The binder covered a patch on a universal stress protein from a Gammaproteobacteria bacterium, made up of an exposed strand edge near the C-terminus, a neighboring helix and the N-terminal loop. All structures and effects on binding described here were computed rather than measured, and may be mistaken.

Target sequence: MAETHATFNKILVPVDCTEPRQEVIDYAVELAQQHNGELVLLYVVESPIFPVEMMDIDLRMEEVAEHAGQRLATLVEQAIGNAANARHLVAQGSISDQIVATADRESVDVIVMATDEHSEIRKFLVGSITERVVRHAHQPVLALHVKTS

Starting binder, a 93-residue minibinder: MSKKEKLEEKLKEVVDDDFKVEFFSLDGDGGTFSFDAGGPDRYISFYFKSDSHLNKFLDFVDFQIKQEEKNEEAKKQYKKLKKVAEIAIEILQ

Backbone model:
């Protein structure tokens, strides 16, 4: 039979472990299953502001990253399990910058992310993470419209 | 007429009330296609900035048409998306 050429072999899925969007993860899993692709889940921890009295900022940042890694690993296990080929990454810094940098570094085919659902005129919130990713990424973006809670 | 205006005019001939195509510029000839990806809560916007993005979208849509072999409504939607992407590539080159 003619081989269907899979398009999305590596899919970057930015997630917020404190407010995960299961709808986006479910869609990404379905794409990965259909395309026999790999999911790369990324949790970006914004640089925390530490009190002036902290003596070891590097150690504190390392602890934050380790905790974020554990939360992301738990999310991957609970939301995906064995349903798709998935791995997870943690980064620190600006959310949009790290999404773009990771997409390039991992050579993903597409970025799949949530965007806020608007019933009004604006399709694209100025300054939003989605806008900044679209502006700066070299890869295409599939944005799933999610309902605001 | 600008390329954006030509694209919007041609797309009016192809899309209907259930299909959204919106066009914007991100310092260039970028845009978005918004579509129902099948199933509840699956409204998707595809953002593109280049012919490379559009060609990747075409490959995706061709793949989805084959995956929806038994779902005529979904297949019809992806066939419309294919026409939209082909028109966009032709005009934006």
């Amino acid at each position: 039979m003619a081989e269907t050429h899979a398009t999305f072999n590596k899919i970057l899925v930015p997630v917020d472990c404190t407010e995960p969007r299961q709808e986006v993860i479910d869609y990404a899993v379905e794409l990965a299953q259909q395309h026999n692709g790999e999911l790369v889940l990324l949790y970006v921890v914004e640089s925390p502001i530490f009190p002036v009295e902290m003596m070891d900022i590097d150690l504190r940042m390392e602890e934050v990253a380790e905790h974020a890694g554990q939360r992301l690993a738990t999310l991957v296990e609970q939301a995906i399990g064995n349903a798709a080929n998935a791995r997870h990454l943690v980064a620190q810094g600006s959310i949009s910058d790290q999404i773009v940098a990771t997409a390039d570094r991992e050579s993903v085919d597409v970025i799949v992310m949530a965007t806020d659902e608007h019933s009004e005129i604006r399709k694209f919130l100025v300054g939003s993470i989605t806008e900044r990713v679209v502006r700066h990424a070299h890869q295409p973006v599939l944005a799933l419209h999610v309902k605001t809670s | 007429m600008s390329k954006k205006e030509k694209l919007e005019e041609k797309l009016k001939e192809v899309v209907d009330d259930d299909f959204k195509v919106e066009f914007f510029s991100l310092d260039g000839d970028g845009g978005t296609f918004s579509f129902d990806a099948g199933g509840p809560d699956r409204y998707i916007s595809f953002y593109f900035k280049s012919d490379s993005h559009l060609n990747k979208f075409l490959d995706f849509v061709d793949f989805q048409i084959k995956q929806e072999e038994k779902n005529e409504e979904a297949k019809k939607q992806y066939k419309k998306l294919k026409k939209v992407a082909e028109i966009a590539i032709e005009i934006l080159q």

The binder's second strand paired with the target's strand at Val141, Ala143 and His145, while its second helix lay across target Thr7, Phe8, Leu31 and Gln34. Each round made substitutions in the working design, the best binder up to that point, and was judged against it.

Round 1 combined p.Ser45Tyr in the second strand with p.Lys56His in the second helix, and scored far below the starting design. Tyr45 kept the backbone pairing with target Ala143 but traded a hydrogen bond to His145 for packing. His56 only grazed target Thr7, giving up lysine's contact with Phe8 and salt bridge to Asp109. Either loss could have been responsible.

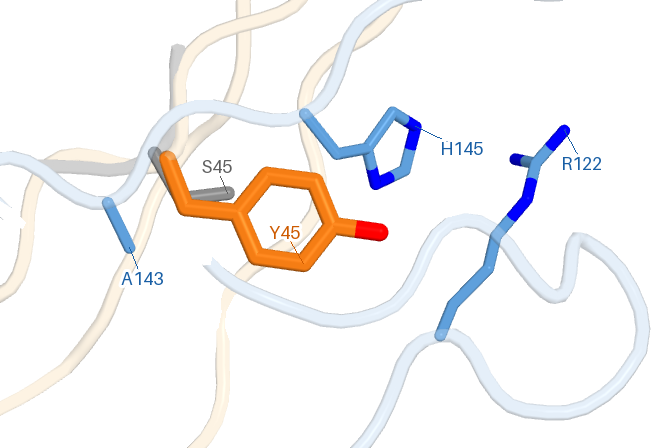
Position of p.Ser45Tyr, with the old side chain gray, the new one orange, and target Arg122, Ala143 and His145 blue. Throughout, dashed lines are the polar contacts of just the one model drawn; the text counts only contacts that most of the models share.

In round 2, p.Glu22Met in a loop and p.His53Phe in the second helix lowered predicted affinity. Met22 lost a marginal contact with target Lys123. Phe53 still met target Pro140, but lost Gln139 and could not reproduce histidine's hydrogen bond to the His138 backbone, a plausible cost. Binder Tyr47 also slipped off target Phe124 and Ala143.

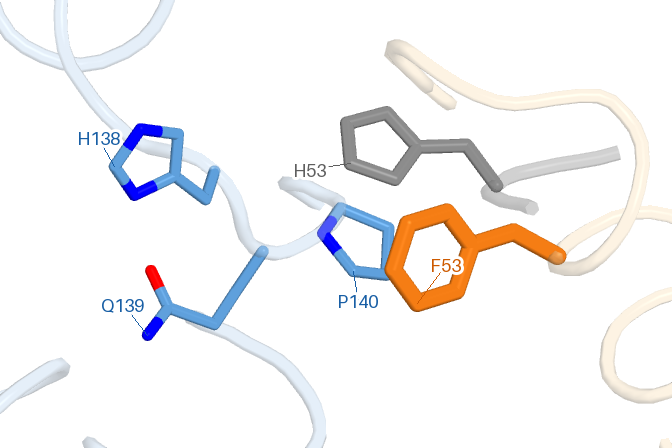
Close-up of p.His53Phe with target His138, Gln139 and Pro140.

Round 3 tried the loop substitution p.Ser25Glu, which left the modelled interaction about as strong and was not kept. Neither side chain engaged the target consistently. A salt bridge appeared between binder Lys66 and target Glu3, without evident benefit.

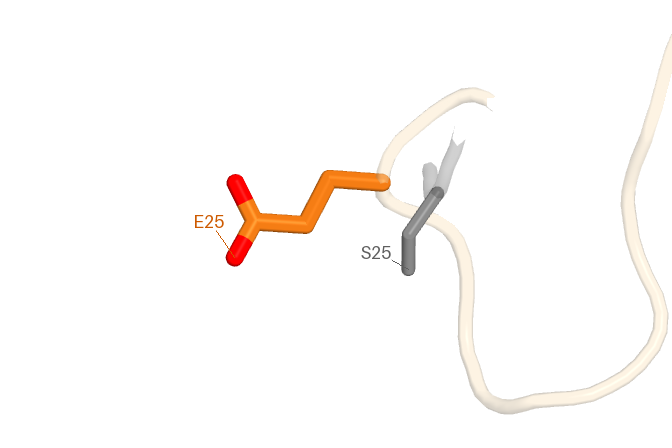
Close-up of p.Ser25Glu, with no target residue near enough to draw.

The pairing of p.Ser45Ala and p.His53Tyr in round 4 was heavily disfavored by the calculation. The binder could not be placed reliably, so its new contacts were unknown. Alanine lacked the hydroxyl that had bonded to target His145, and tyrosine was bulkier than the histidine beside His138, but these effects could not be separated.

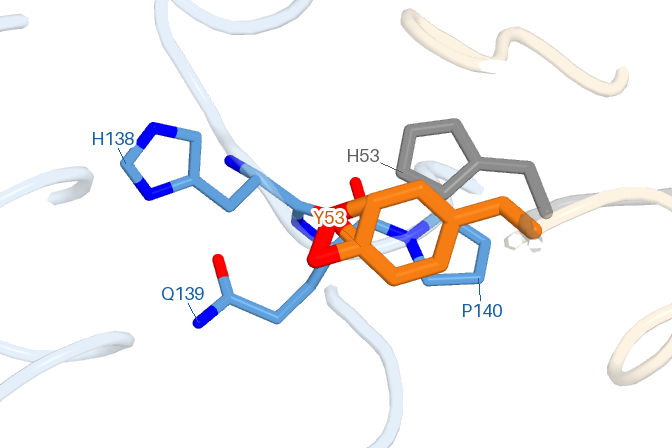
Close-up of p.His53Tyr with target His138, Gln139 and Pro140.

With p.Asp59Tyr in the second helix, round 5 scored level with the working design, which stayed unchanged. The ring extended aspartate's contact with target Thr7 to Ala6, while binder Lys56 lost Thr7, perhaps an even exchange.

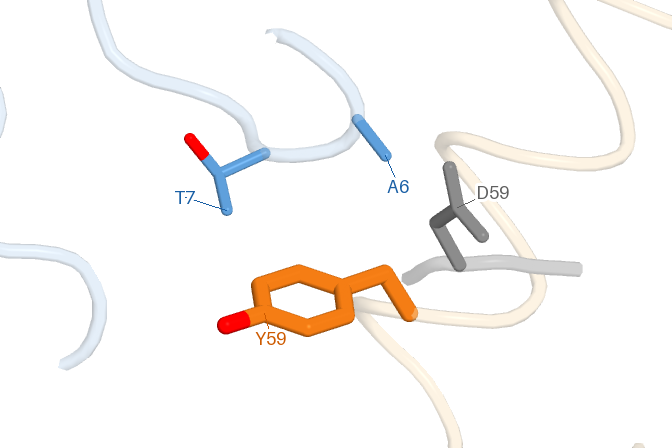
Close-up of p.Asp59Tyr with target Ala6 and Thr7.

Round 6 introduced p.Glu22Tyr in the loop and p.Phe46Tyr in the second strand; predicted affinity hardly moved, and neither was retained. Tyr22 found no lasting partner. Tyr46 rested against target Pro140 and Leu142 as phenylalanine had, suggesting that the site tolerated an added hydroxyl.

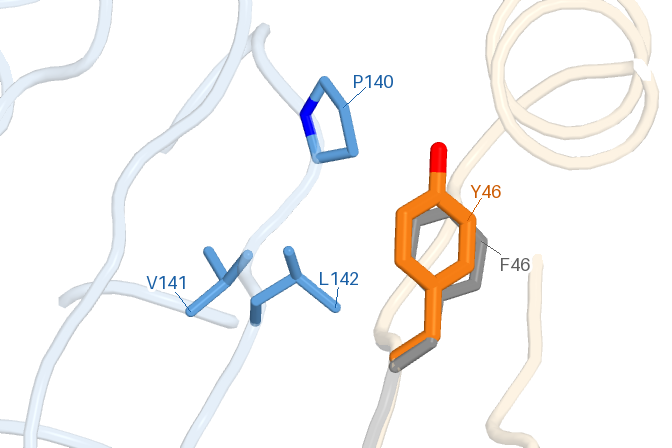
Close-up of p.Phe46Tyr with target Pro140, Val141 and Leu142.

In round 7, p.Ala37Thr in a loop and p.Ile44Tyr in the second strand were predicted to destabilize the complex. Thr37 lost alanine's faint contact with target Tyr27. Tyr44 kept target Tyr27 and Leu144 but lost Leu142, and binder Arg42 and Tyr47 also shed packing. A compact branched side chain may have fitted this hydrophobic patch better, though the substitutions were not tested separately.

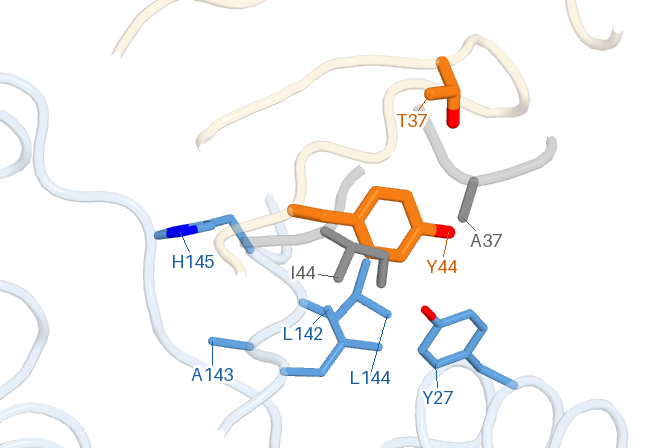
Close-up of p.Ile44Tyr and p.Ala37Thr with target Tyr27, Leu142, Leu144 and His145.

Round 8, p.Asp59Thr, made no appreciable difference to the calculation and was set aside. Threonine touched target Thr7 as aspartate had, so a negative charge seemed unnecessary here.

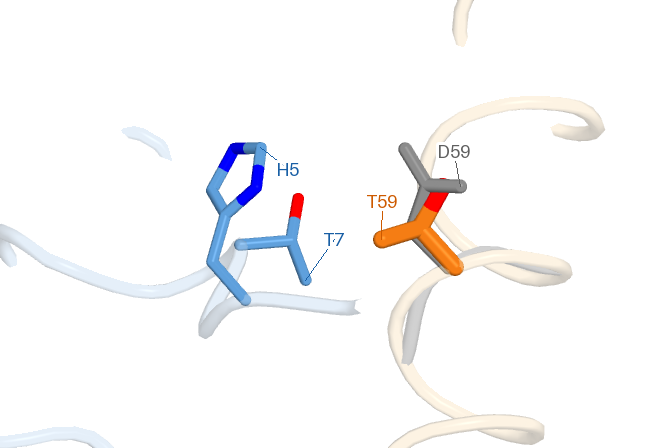
Close-up of p.Asp59Thr with target His5 and Thr7.

The modelled interaction became much weaker in round 9, with p.Phe35Asp in the first strand. Phenylalanine had only brushed target Leu142, yet the variant had no dependable bound position. Replacing a hydrophobic ring with a charge may have disturbed the binder's own core.

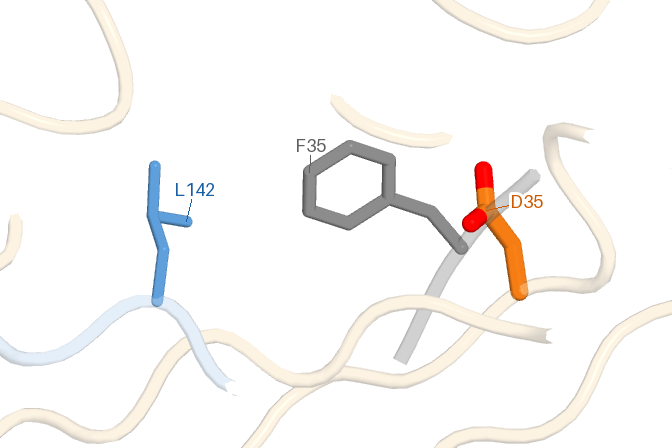
Close-up of p.Phe35Asp with target Leu142.

Round 10 joined p.Ser45Thr to p.His53Asn and scored below the working design. Thr45 preserved serine's hydrogen bonds to target Ala143 and His145. Asn53 kept Pro140 but lost Gln139 and the bond to His138, and binder Lys56 came off target Thr7 and Phe8. The contacts pointed toward position 53, without proving it responsible.

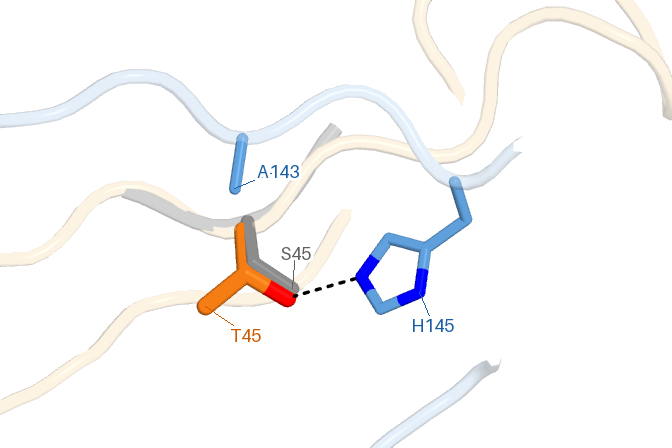
Close-up of p.Ser45Thr with target Ala143 and His145.

For p.Phe35Met in round 11, predicted affinity was far lower. Methionine made no sustained target contact. Binder Arg42 and Lys56 lost packing, while Tyr43 and Asp59 picked up target Lys147 and His5. Since even a hydrophobic replacement fared poorly, the ring's shape probably helped support the binder's interface from behind.

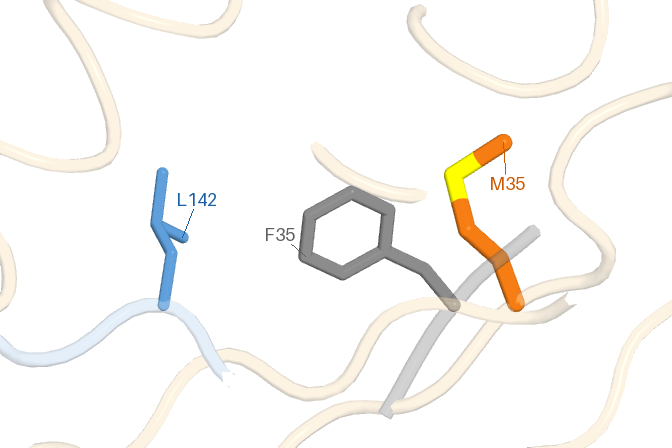
Close-up of p.Phe35Met with target Leu142.

Round 12 placed p.Phe60Trp in the second helix, was predicted to stabilize the complex, and became the working design. The larger indole kept target Phe8 and Leu31 and also reached Tyr27, apparently filling this hydrophobic site more completely. Binder Lys56 gained target Ala6 and Asp59 gained a hydrogen bond to target His35, although binder Tyr47 lost its contact with Ala143.

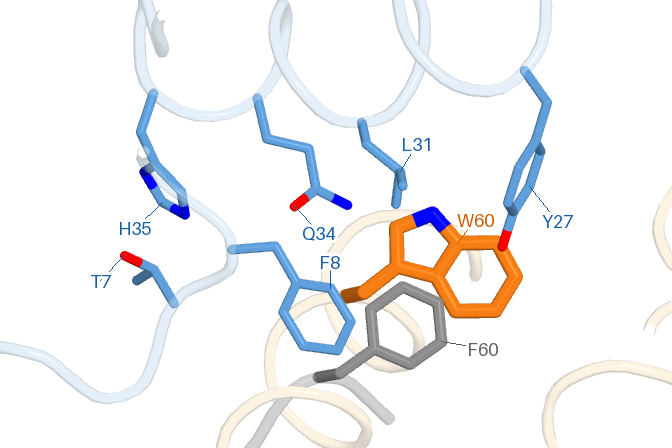
Close-up of p.Phe60Trp with target Phe8, Tyr27, Leu31, Gln34 and His35.

In round 13, p.Thr32Ile in the first strand and p.Gln67Lys in the second helix scored below the Trp60 design. Both positions had lacked regular partners; now Ile32 met target Ile121 and Lys67 formed a salt bridge with target Glu30. Further contacts appeared, but binder Lys56 lost target Thr7 and Asp59 lost its bond to His35. The contacts gave no clear explanation for the net decline.

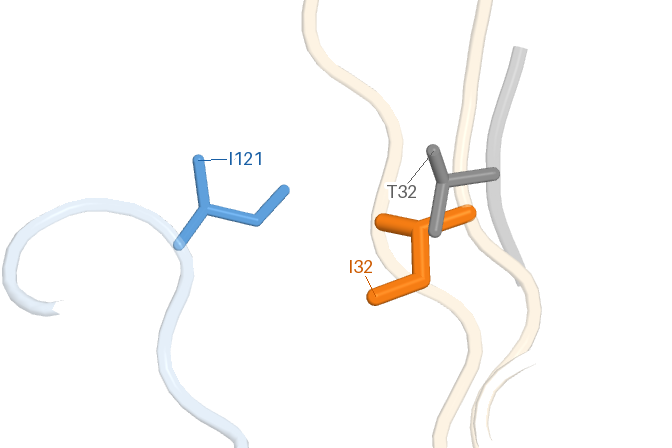
Close-up of p.Thr32Ile with target Ile121.

Round 14 tested p.Lys56Leu alone, and the modelled interaction weakened. Leucine retained target Thr7 and Phe8 but lost Ala6 and the salt bridge to Asp109. The Asp59 bond to target His35 and the Trp60 contact with target Tyr27 also disappeared. Lysine probably suited this site because it offered both a hydrocarbon stem for packing and a charged tip.

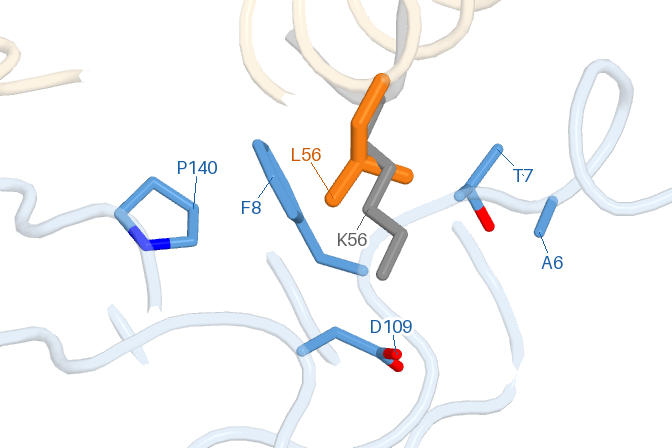
Close-up of p.Lys56Leu with target Ala6, Thr7, Phe8 and Asp109.

Round 15 brought together p.Gly28Pro in a loop and p.Gln67Lys; the calculation favored the pair, and both joined Trp60 in the working design. Position 28 stayed clear of the target, and Lys67 only skimmed target Glu30, so direct contacts explained little. Proline might have stiffened the loop, and lysine might have added mild electrostatic attraction, but neither was isolated.

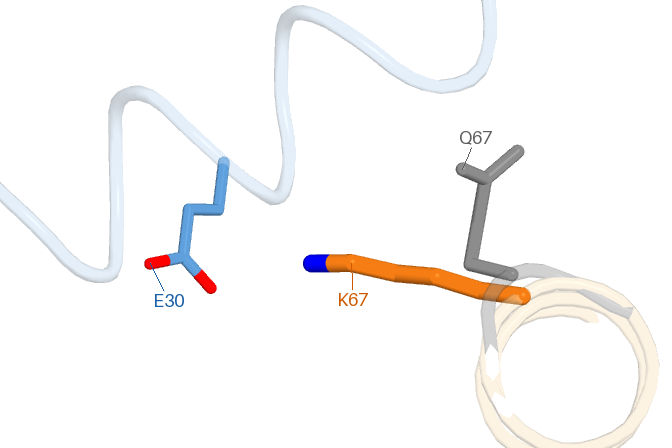
Close-up of p.Gln67Lys with target Glu30.

On this background, round 16 repeated p.Lys56Leu, which scored far below the working design. Leucine contacted target Ala6, Thr7, Phe8 and Val110, but the Asp109 salt bridge was again absent. Binder Lys67 took over the Glu30 salt bridge from Arg42, Trp60 gained target Leu142, and Phe46 and Phe57 lost target Phe8. Hydrophobic contact seemed a poor substitute for the charge pair.

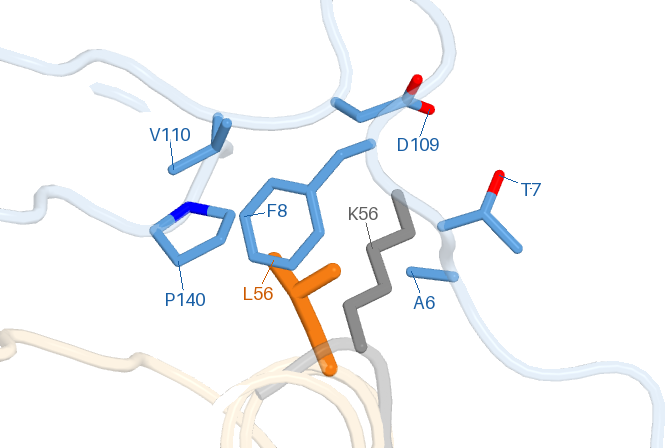
Close-up of p.Lys56Leu with target Ala6, Thr7, Phe8, Asp109 and Val110.

Round 17 coupled the loop substitution p.Lys49Pro with p.Lys56Leu and was predicted to destabilize the complex greatly. Lys49 had hydrogen bonded to the target backbone at Val134, Arg135 and Ala137; proline, with no donor, instead lay against His138, Gln139 and Pro140. Leu56 again lacked the salt bridge, and binder Arg42 and Ile44 lost contacts. Because p.Lys56Leu alone had caused a large drop, proline's share was uncertain.

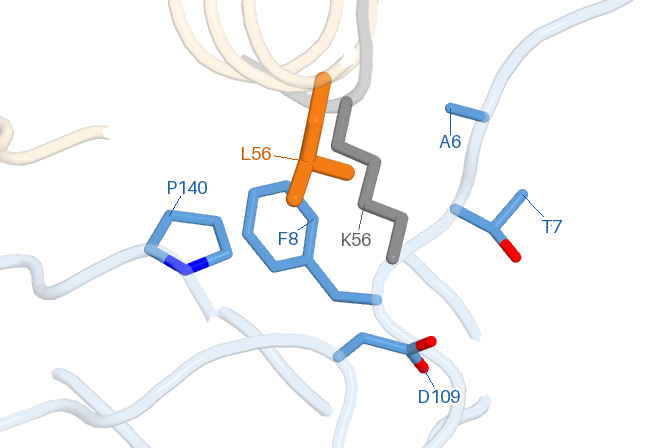
Close-up of p.Lys56Leu with target Ala6, Thr7, Phe8 and Asp109.

The best design overall came from round 15 and carried p.Gly28Pro, p.Phe60Trp and p.Gln67Lys. It scored far above the start, with a confidently modelled interface.

Final binder: MSKKEKLEEKLKEVVDDDFKVEFFSLDPDGGTFSFDAGGPDRYISFYFKSDSHLNKFLDWVDFQIKKEEKNEEAKKQYKKLKKVAEIAIEILQ

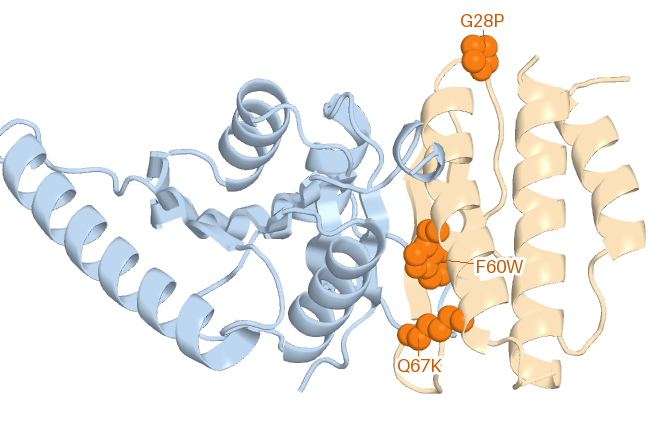
The final complex, with the target pale blue, the binder pale orange and side chains that differ from the start as orange spheres.

For this target, the predictions favored a binder strand paired through positions 43, 45 and 47 with target His145, Ala143 and Val141, next to a helix covering target Phe8, Tyr27 and Leu31. The clearest preferences were tryptophan at binder position 60 to fill that hydrophobic site, lysine at 56 to pair with target Asp109, and phenylalanine at 35, probably for internal support. Pro28 and Lys67 were favored only as a pair.

Less certain, because they were changed only in combination, were a branched hydrophobic residue at 44, a small hydroxyl side chain at 45, and Lys49 and His53 as hydrogen-bond partners for the target backbone. Position 46 appeared to accept phenylalanine or tyrosine, and 25 and 59 tolerated the changes tried in the starting design. The calculations argued against replacing the ring at 35 or exchanging polar anchors for hydrophobic bulk, above all at position 56 opposite target Asp109.